A tyrosine on a surface loop, offering both an aromatic face and a hydroxyl group, is the most distinctive residue of this site on a bacterial MmcQ/YjbR family DNA-binding protein. The binder is a helical minibinder of 64 residues. All structures and outcomes here reflect a model's prediction of the interface, and none was measured in a laboratory.

Target sequence: MRRDFSKTEALMTSLRALCANLPGSEEYVMVHHPAFRVGKKPFAIAGLADTREEPTLTINLGPMMQGELLDDPRFVRSPYIGRHGWVTVQAKALKKVELQRLVLDSWRRVASKKHLKERDGDGIEER

Starting binder: MSPYDRWFKALFKFYDVAKAKGLEKTPEFLKTRKESDDVMDGNLEDEKKAKIAAEILEKWLAKQ

A model of the two together, with the target as the first chain:
């Protein structure tokens, strides 16, 4: 059965505003999920929790940051792709500044060196 | 469809199909999962990794 992602529209509106400032980002549909990609790689995926269909954000933080973040009970290892550094969190559990930071962190991990320079210039700090 | 989207699609279906059919402990499932994961963990260019890993999973899916 095809899921109705209309419940994610508020999250998508917030993501559109944030991603407008992230070079190379574009909105698209990834395997029926509303999502954002940079350089053909996804970095933010909107979905619905299995229970109550609450909007969720799925982002790629890599294995190290994922491990640190999973001590926070709001975050879970993403199904199937969690092995590759993805975490999932309900959108309503995030303050606006937390949403901004998580989306930026995922974009930074995925973005090319060129896109990173476009946002931060040549003097960006190594992470 | 990008190689990453192709890989994600194949990966989601690989796990969903195996779970629905009770195949998660079969030798062929475990071998396929390892082969695909090894490609993604290897040193090829990112798009080549995704393409090859997707093809491995799709081959298993075609047999189901």
């Amino acid at each position: 059965m095809r899921r109705d992602f209309s419940k994610t529209e508020a999250l998508m509106t917030s993501l559109r505003a944030l991603c407008a400032n992230l070079p190379g980002s574009e909105e698209y549909v990834m395997v029926h999920h509303p999502a954002f990609r940079v350089g053909k790689k996804p970095f933010a995926i909107a979905g619905l929790a299995d229970t109550r269909e609450e909007p969720t954000l799925t982002i790629n933080l890599g294995p190290m940051m994922q491990g640190e973040l999973l001590d926070d009970p709001r975050f879970v290892r993403s199904p199937y792709i969690g092995r590759h550094g993805w975490v999932t969190v309900q959108a309503k559990a995030l303050k606006k500044v937390e949403l901004q930071r998580l989306v930026l962190d995922s974009w930074r991990r995925v973005a090319s060196k060129k896109h990173l320079k476009e946002r931060d210039g040549d003097g960006i700090e190594e992470r | 469809m990008s190689p990453y989207d192709r890989w994600f699609k194949a990966l989601f279906k690989f796990y969903d199909v195996a779970k629905a059919k009770g195949l998660e402990k079969t030798p062929e499932f475990l071998k396929t999962r390892k082969e695909s994961d090894d490609v993604m963990d290897g040193n090829l260019e990112d798009e080549k990794k995704a393409k090859i890993a997707a093809e491995i999973l799709e081959k298993w899916l075609a047999k189901q």

The binder's first helix runs from the target's Lys41 and Tyr28, past Met30 and Ile81, to that tyrosine, Tyr80. Its second helix meets the target's Arg83 and His84, and its third reaches Lys41. Each step mutates the working design, the best so far, and is compared with it. Mutated residues always belong to the binder.

## Step 1: Aromatics of the first helix

With Tyr4His, Trp7Arg, Phe8Leu and Phe12Tyr, the modelled interface deteriorates, and no reliable pose emerges. The original rings rest against the target: Tyr4 on Lys41, Trp7 on His84, Phe8 among Met30, Pro42, Ile81 and Trp86, and Phe12 on Tyr80. Lost nonpolar surface is a plausible cause.

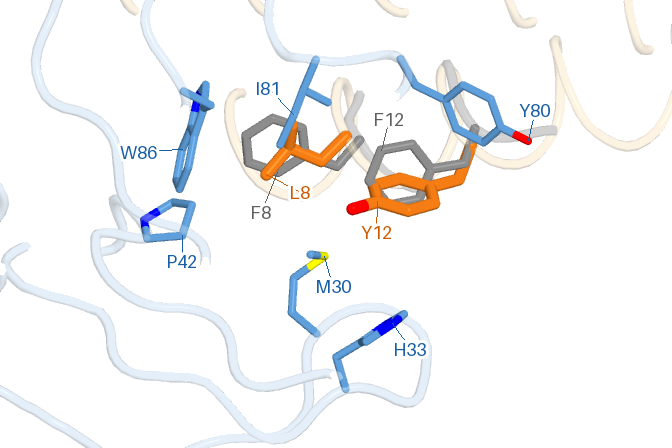
Phe8Leu and Phe12Tyr near Met30, Tyr80 and Ile81, with old side chains gray, new ones orange and target residues blue. These views use one predicted model apiece and draw its polar contacts as dashes; the text follows the consensus of the predictions, so the two can differ.

## Step 2: Exchanging acids

Asp5Glu and Glu47Asp leave predicted binding essentially unchanged and are not adopted. Glu5 keeps the salt bridge to the target's Arg37 and lies against Lys40, but gives up the hydrogen bond to Tyr28. Asp47 loses a marginal contact with Lys40. Gains and losses apparently balance.

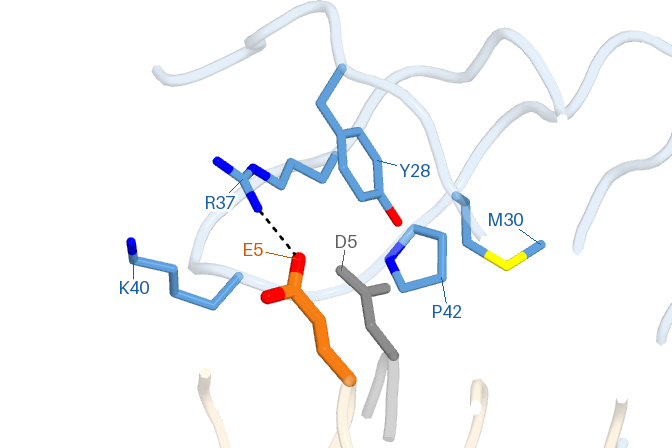
Asp5Glu beside the target's Tyr28, Arg37 and Lys40.

## Step 3: Positions 2, 12, 33 and 45

Ser2Glu, Phe12Met, Arg33Gln and Glu45Asp are together predicted to strengthen binding, and all enter the working design. Met12 retains contact with the target's Tyr80. Gln33 settles against Arg83, which may have repelled the former arginine. Glu2 loses serine's hydrogen bond to the Lys40 backbone, and position 45 remains unengaged. The binder's Phe8 exchanges Pro42 and Trp86 for Val31, while Trp7 gains Ile81. No single mutation can take the credit.

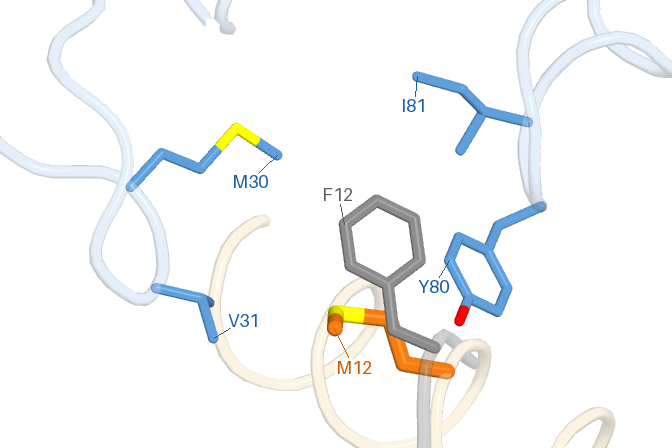
Phe12Met near the target's Met30, Val31, Tyr80 and Ile81.

## Step 4: Positions 8, 11, 12 and 41

Predicted binding is greatly reduced by Phe8Val, Leu11Glu, Met12Lys and Asp41Glu, and the binder cannot be placed with confidence. Phe8, Leu11 and Met12 normally cover the target's Met30, Val31, Tyr80 and Ile81, whereas Asp41 only grazes His84. Shrinking the ring and putting charges on this nonpolar patch probably both cost.

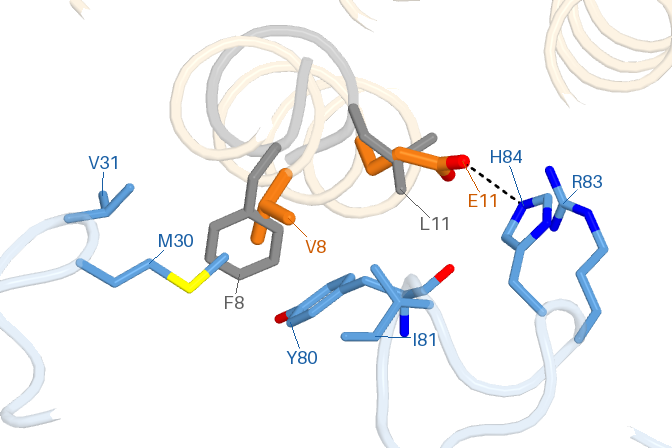
Phe8Val and Leu11Glu near the target's Met30, Val31, Tyr80 and Ile81.

## Step 5: An amide and an imidazole

Asp5Asn with Tyr15His is far inferior by the score, leaving the pose uncertain. Asparagine removes the charge from the group that hydrogen-bonds to the target's Tyr28, and histidine offers Tyr80 a smaller, more polar ring. Either could be responsible.

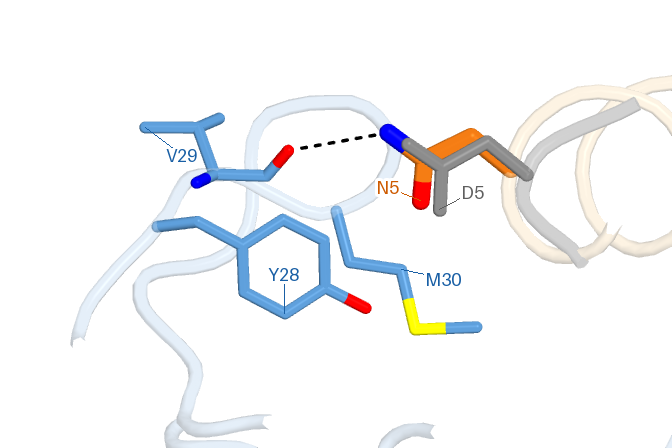
Asp5Asn beside the target's Tyr28, Val29 and Met30.

## Step 6: Leucines and a histidine

The modelled interface deteriorates sharply with Asp5Leu, Trp7Leu, Asp37Leu and Asp41His, and no dependable pose remains. Leucine cannot reproduce Asp5's hydrogen bond to the target's Tyr28, or Asp37's salt bridge to Arg83 and hydrogen bond to His84. It also offers Ile81 and His84 less surface than Trp7.

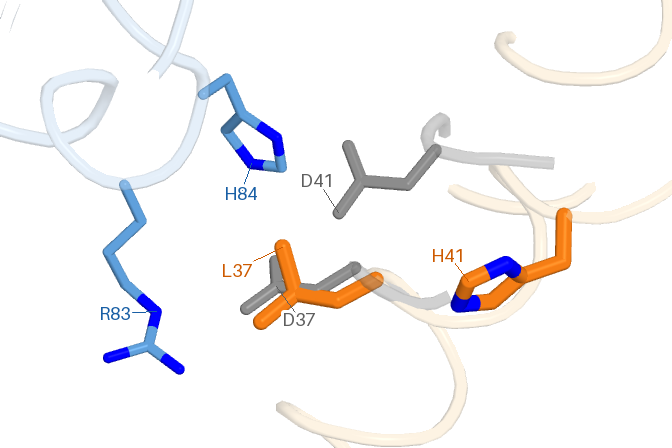
Asp37Leu and Asp41His near the target's Arg83 and His84, with the variant laid onto the earlier pose.

## Step 7: Positions 4 and 12

Tyr4Arg and Met12Phe are predicted to weaken binding severely, with no convincing placement. The starting design accommodates Phe12 against the target's Tyr80, so suspicion falls on Arg4, which replaces a ring lying on Lys41 and Pro42 with a positive charge beside that lysine.

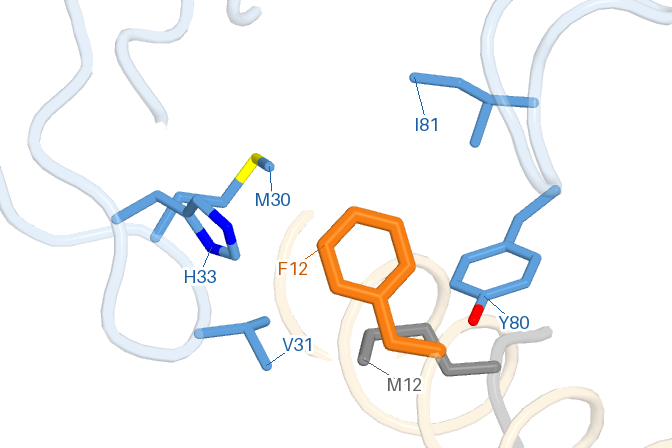
Met12Phe near the target's Met30, Val31 and Tyr80.

## Step 8: Positions 5, 12, 41 and 47

The variant carrying Asp5Glu, Met12Leu, Asp41Ile and Glu47Asp is inferior by the score. The binder shifts, with Leu12 moving from the target's Tyr80 to Met30 and Val31. Glu5 trades Tyr28 for a salt bridge to Arg37, Ile41 meets His84, and Asp47 loses the salt bridge to Lys40. The binder's Asp16 also loses its hydrogen bond to Tyr80, so a looser hold on that ring may contribute.

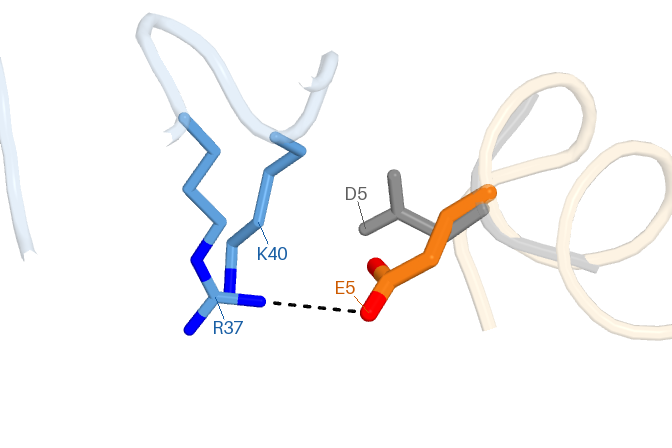
Asp5Glu near the target's Arg37 and Lys40, with the old binder laid onto the new pose.

## Step 9: Removing two charges

Predicted binding is improved by Lys9Met and Glu47Gln, and both are carried forward. The contacts do not explain this: Met9 only brushes the target's Val31, where lysine packed, and Gln47 exchanges a salt bridge with Lys40 for glancing contacts with Gly39, Lys40 and Lys41.

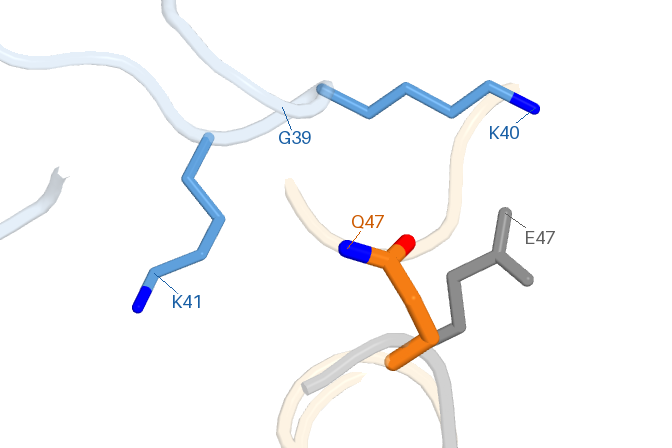
Glu47Gln beside the target's Gly39, Lys40 and Lys41.

## Step 10: Amides at positions 2 and 12

With Glu2Asn and Met12Gln, predicted binding is reduced. Asn2 hydrogen-bonds to the backbone of the target's Lys40 instead of resting against that residue, and Gln12 still touches Tyr80. Contacts thus persist, but losing an acid near lysine, or adding polarity beside the ring, may be unfavorable.

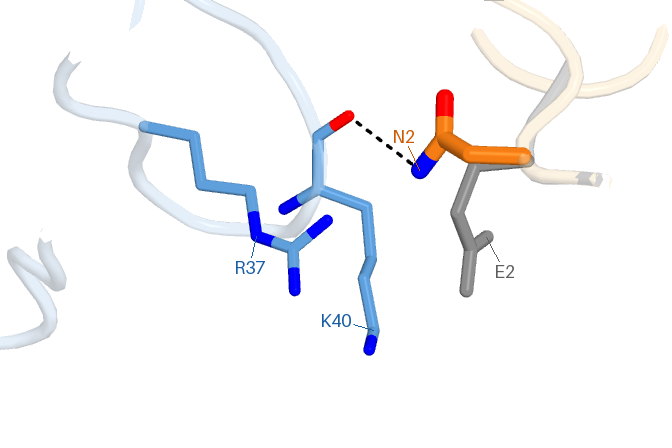
Glu2Asn near the target's Arg37 and Lys40.

## Step 11: Position 36

Ser36Glu is superior by the score and joins the working design. Serine makes no lasting contact from the second helix, whereas the longer glutamate lies against the target's His84 and hydrogen-bonds to it. It takes this role from the binder's Asp37, which keeps its salt bridge to Arg83. Giving each target residue its own acid probably explains the gain.

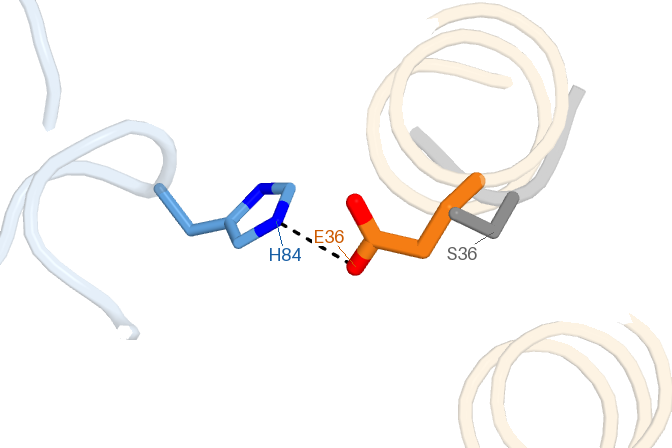
Ser36Glu beside the target's His84.

## Step 12: Position 2 alone

Glu2Asn by itself is predicted to weaken binding greatly. In the current working design, Glu2, in the N-terminal loop, lies along the target's Lys40 and forms a salt bridge with it. The shorter, neutral asparagine scarcely reaches Arg37 or Lys40, suggesting that charge and length matter here.

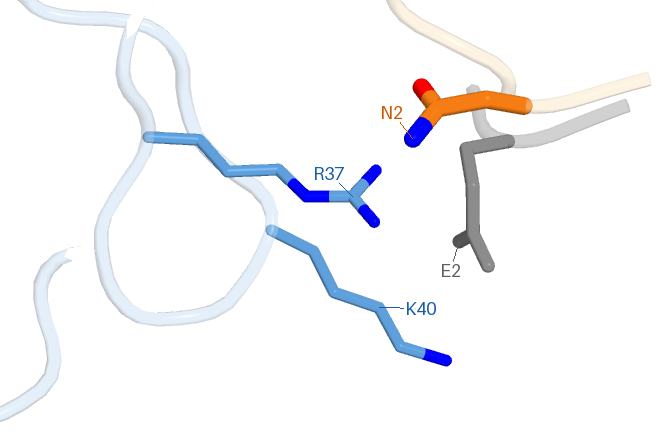
Glu2Asn alongside the target's Arg37 and Lys40.

## Step 13: Position 5 alone

The modelled interface deteriorates drastically with Asp5Met, and the pose becomes unreliable. Methionine cannot replace the carboxylate's hydrogen bond to the target's Tyr28. Since the only substitution tolerated here is glutamate, the position seems to need an acid, perhaps also because the target's Arg37 is nearby.

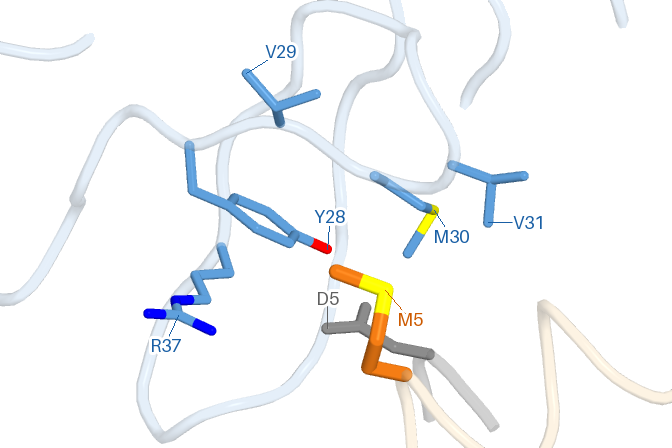
Asp5Met near the target's Tyr28, Met30 and Arg37.

## Step 14: Positions 8, 9, 16 and 46

Phe8Glu, Met9Gln, Asp16Val and Asp46Phe greatly reduce predicted binding, and no credible pose survives. Polar groups replace the nonpolar ones facing the target's Met30, Val31 and Ile81, while nonpolar groups replace the acids bonded to Tyr80 and Lys41. Burying a charge at position 8 is likely to be especially costly.

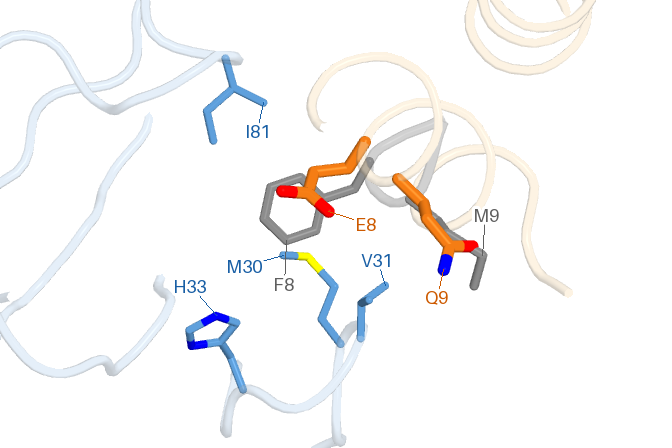
Phe8Glu and Met9Gln near the target's Met30, Val31 and Ile81.

## Step 15: A ring at position 9

After Met9Tyr, predicted binding is about the same, and methionine stays. Both side chains rest on the target's Val31, and the ring finds no further partner, so this position appears permissive.

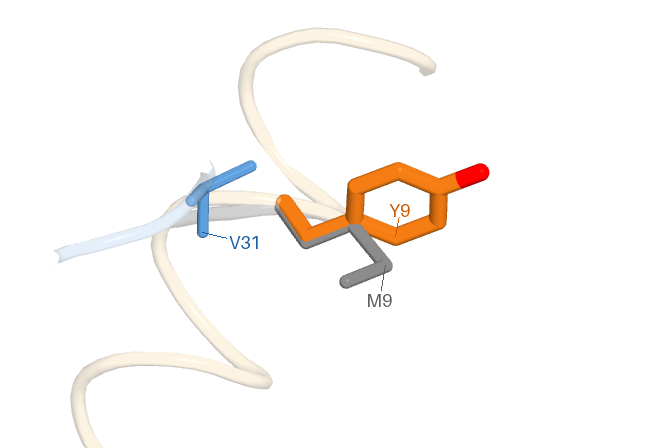
Met9Tyr beside the target's Val31.

## Step 16: Positions 2, 5, 15 and 36

Glu2Tyr, Asp5Phe, Tyr15Phe and Glu36Ser give a variant far inferior by the score, with no settled pose. They remove the acids paired with the target's Lys40, Tyr28 and His84, each at a position already shown to be sensitive. Little can therefore be inferred about Phe15 against Tyr80.

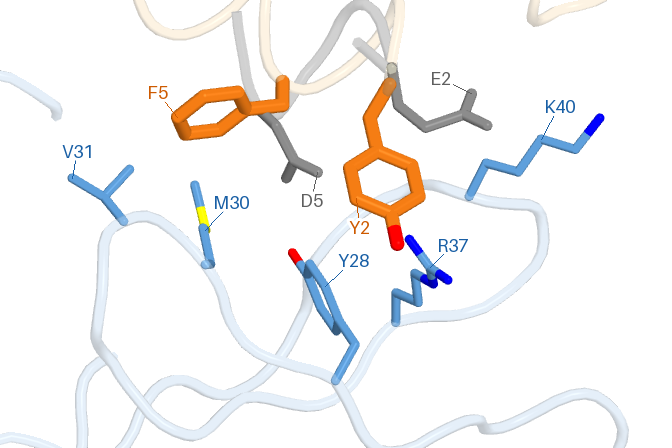
Asp5Phe and Glu2Tyr near the target's Tyr28, Arg37 and Lys40.

## Step 17: Positions 5 and 16

Asp5Leu with Asp16Lys is predicted to weaken binding sharply, again leaving the placement in doubt. The original aspartates hydrogen-bond to the target's Tyr28 and Tyr80. By analogy with Asp5Met, the leucine may suffice to explain the result.

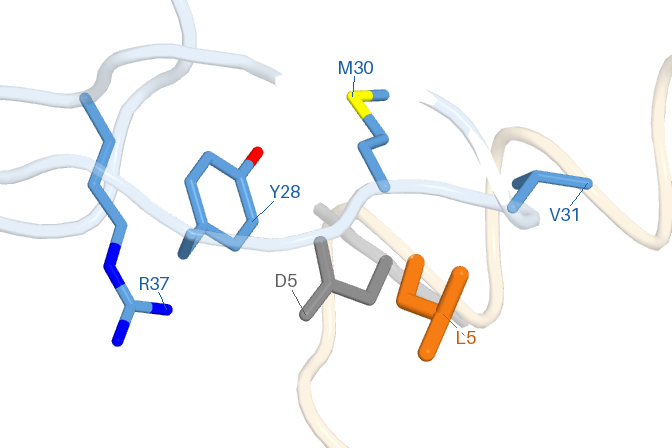
Asp5Leu near the target's Tyr28, Met30 and Arg37.

## Step 18: Positions 8, 12, 16 and 36

Under Phe8His, Met12Gln, Asp16Leu and Glu36Lys, the modelled interface deteriorates greatly and has no trustworthy pose. His8 and Gln12 bring polarity to the target's Met30, Val31, Ile81 and Tyr80, and Leu16 cannot hydrogen-bond to Tyr80. Lys36 reverses the charge facing His84, near Arg83. Any of these may contribute.

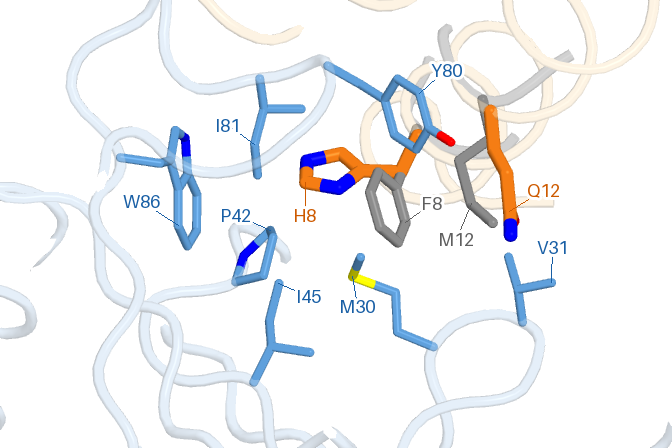
Phe8His and Met12Gln near the target's Met30, Val31, Tyr80 and Ile81.

## Step 19: Positions 8 and 16

Phe8Tyr and Asp16Val leave predicted binding effectively unchanged and are not retained. Tyr8 preserves the packing on the target's Met30, Val31 and Ile81. Val16 still touches Tyr80 without the hydrogen bond, which seems dispensable unless Tyr8 compensates for it.

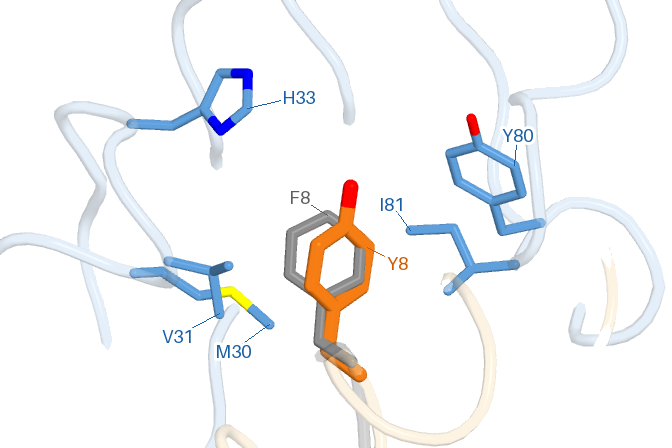
Phe8Tyr near the target's Met30, Val31 and Ile81.

## What the target asks of a binder

The best design is that of step 11, combining Ser2Glu, Lys9Met, Phe12Met, Arg33Gln, Ser36Glu, Glu45Asp and Glu47Gln. It is far superior to the start by the score, and its interface is predicted with confidence.

Final binder: MEPYDRWFMALMKFYDVAKAKGLEKTPEFLKTQKEEDDVMDGNLDDQKKAKIAAEILEKWLAKQ

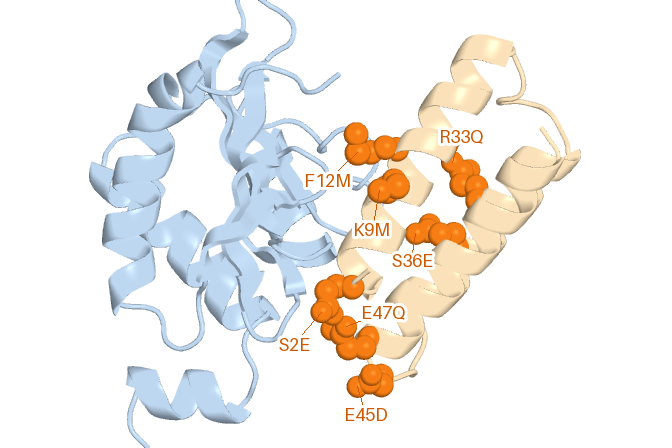
The final complex, with the target pale blue, the binder pale orange and side chains that differ from the start as orange spheres.

The predictions favor a nonpolar center on the first helix: phenylalanine or tyrosine at position 8 against the target's Met30, Val31 and Ile81, with the binder's Leu11, Met12 and Tyr15 around Tyr80. The binder's Tyr4 and Trp7 extend this surface to Lys41, Pro42 and His84. Support for these positions comes from combined mutations.

Around this center they favor acids, most clearly Glu2 for the target's Lys40, Asp5 for Tyr28 and Glu36 for His84, each tested singly. The binder's Asp37 and Asp46 add salt bridges to Arg83 and Lys41, while positions 9 and 16 allow some latitude. The predictions argue against small or charged residues in the center, positive charges facing the target's lysines and arginines, and neutral replacements for the acids at positions 2, 5 and 36.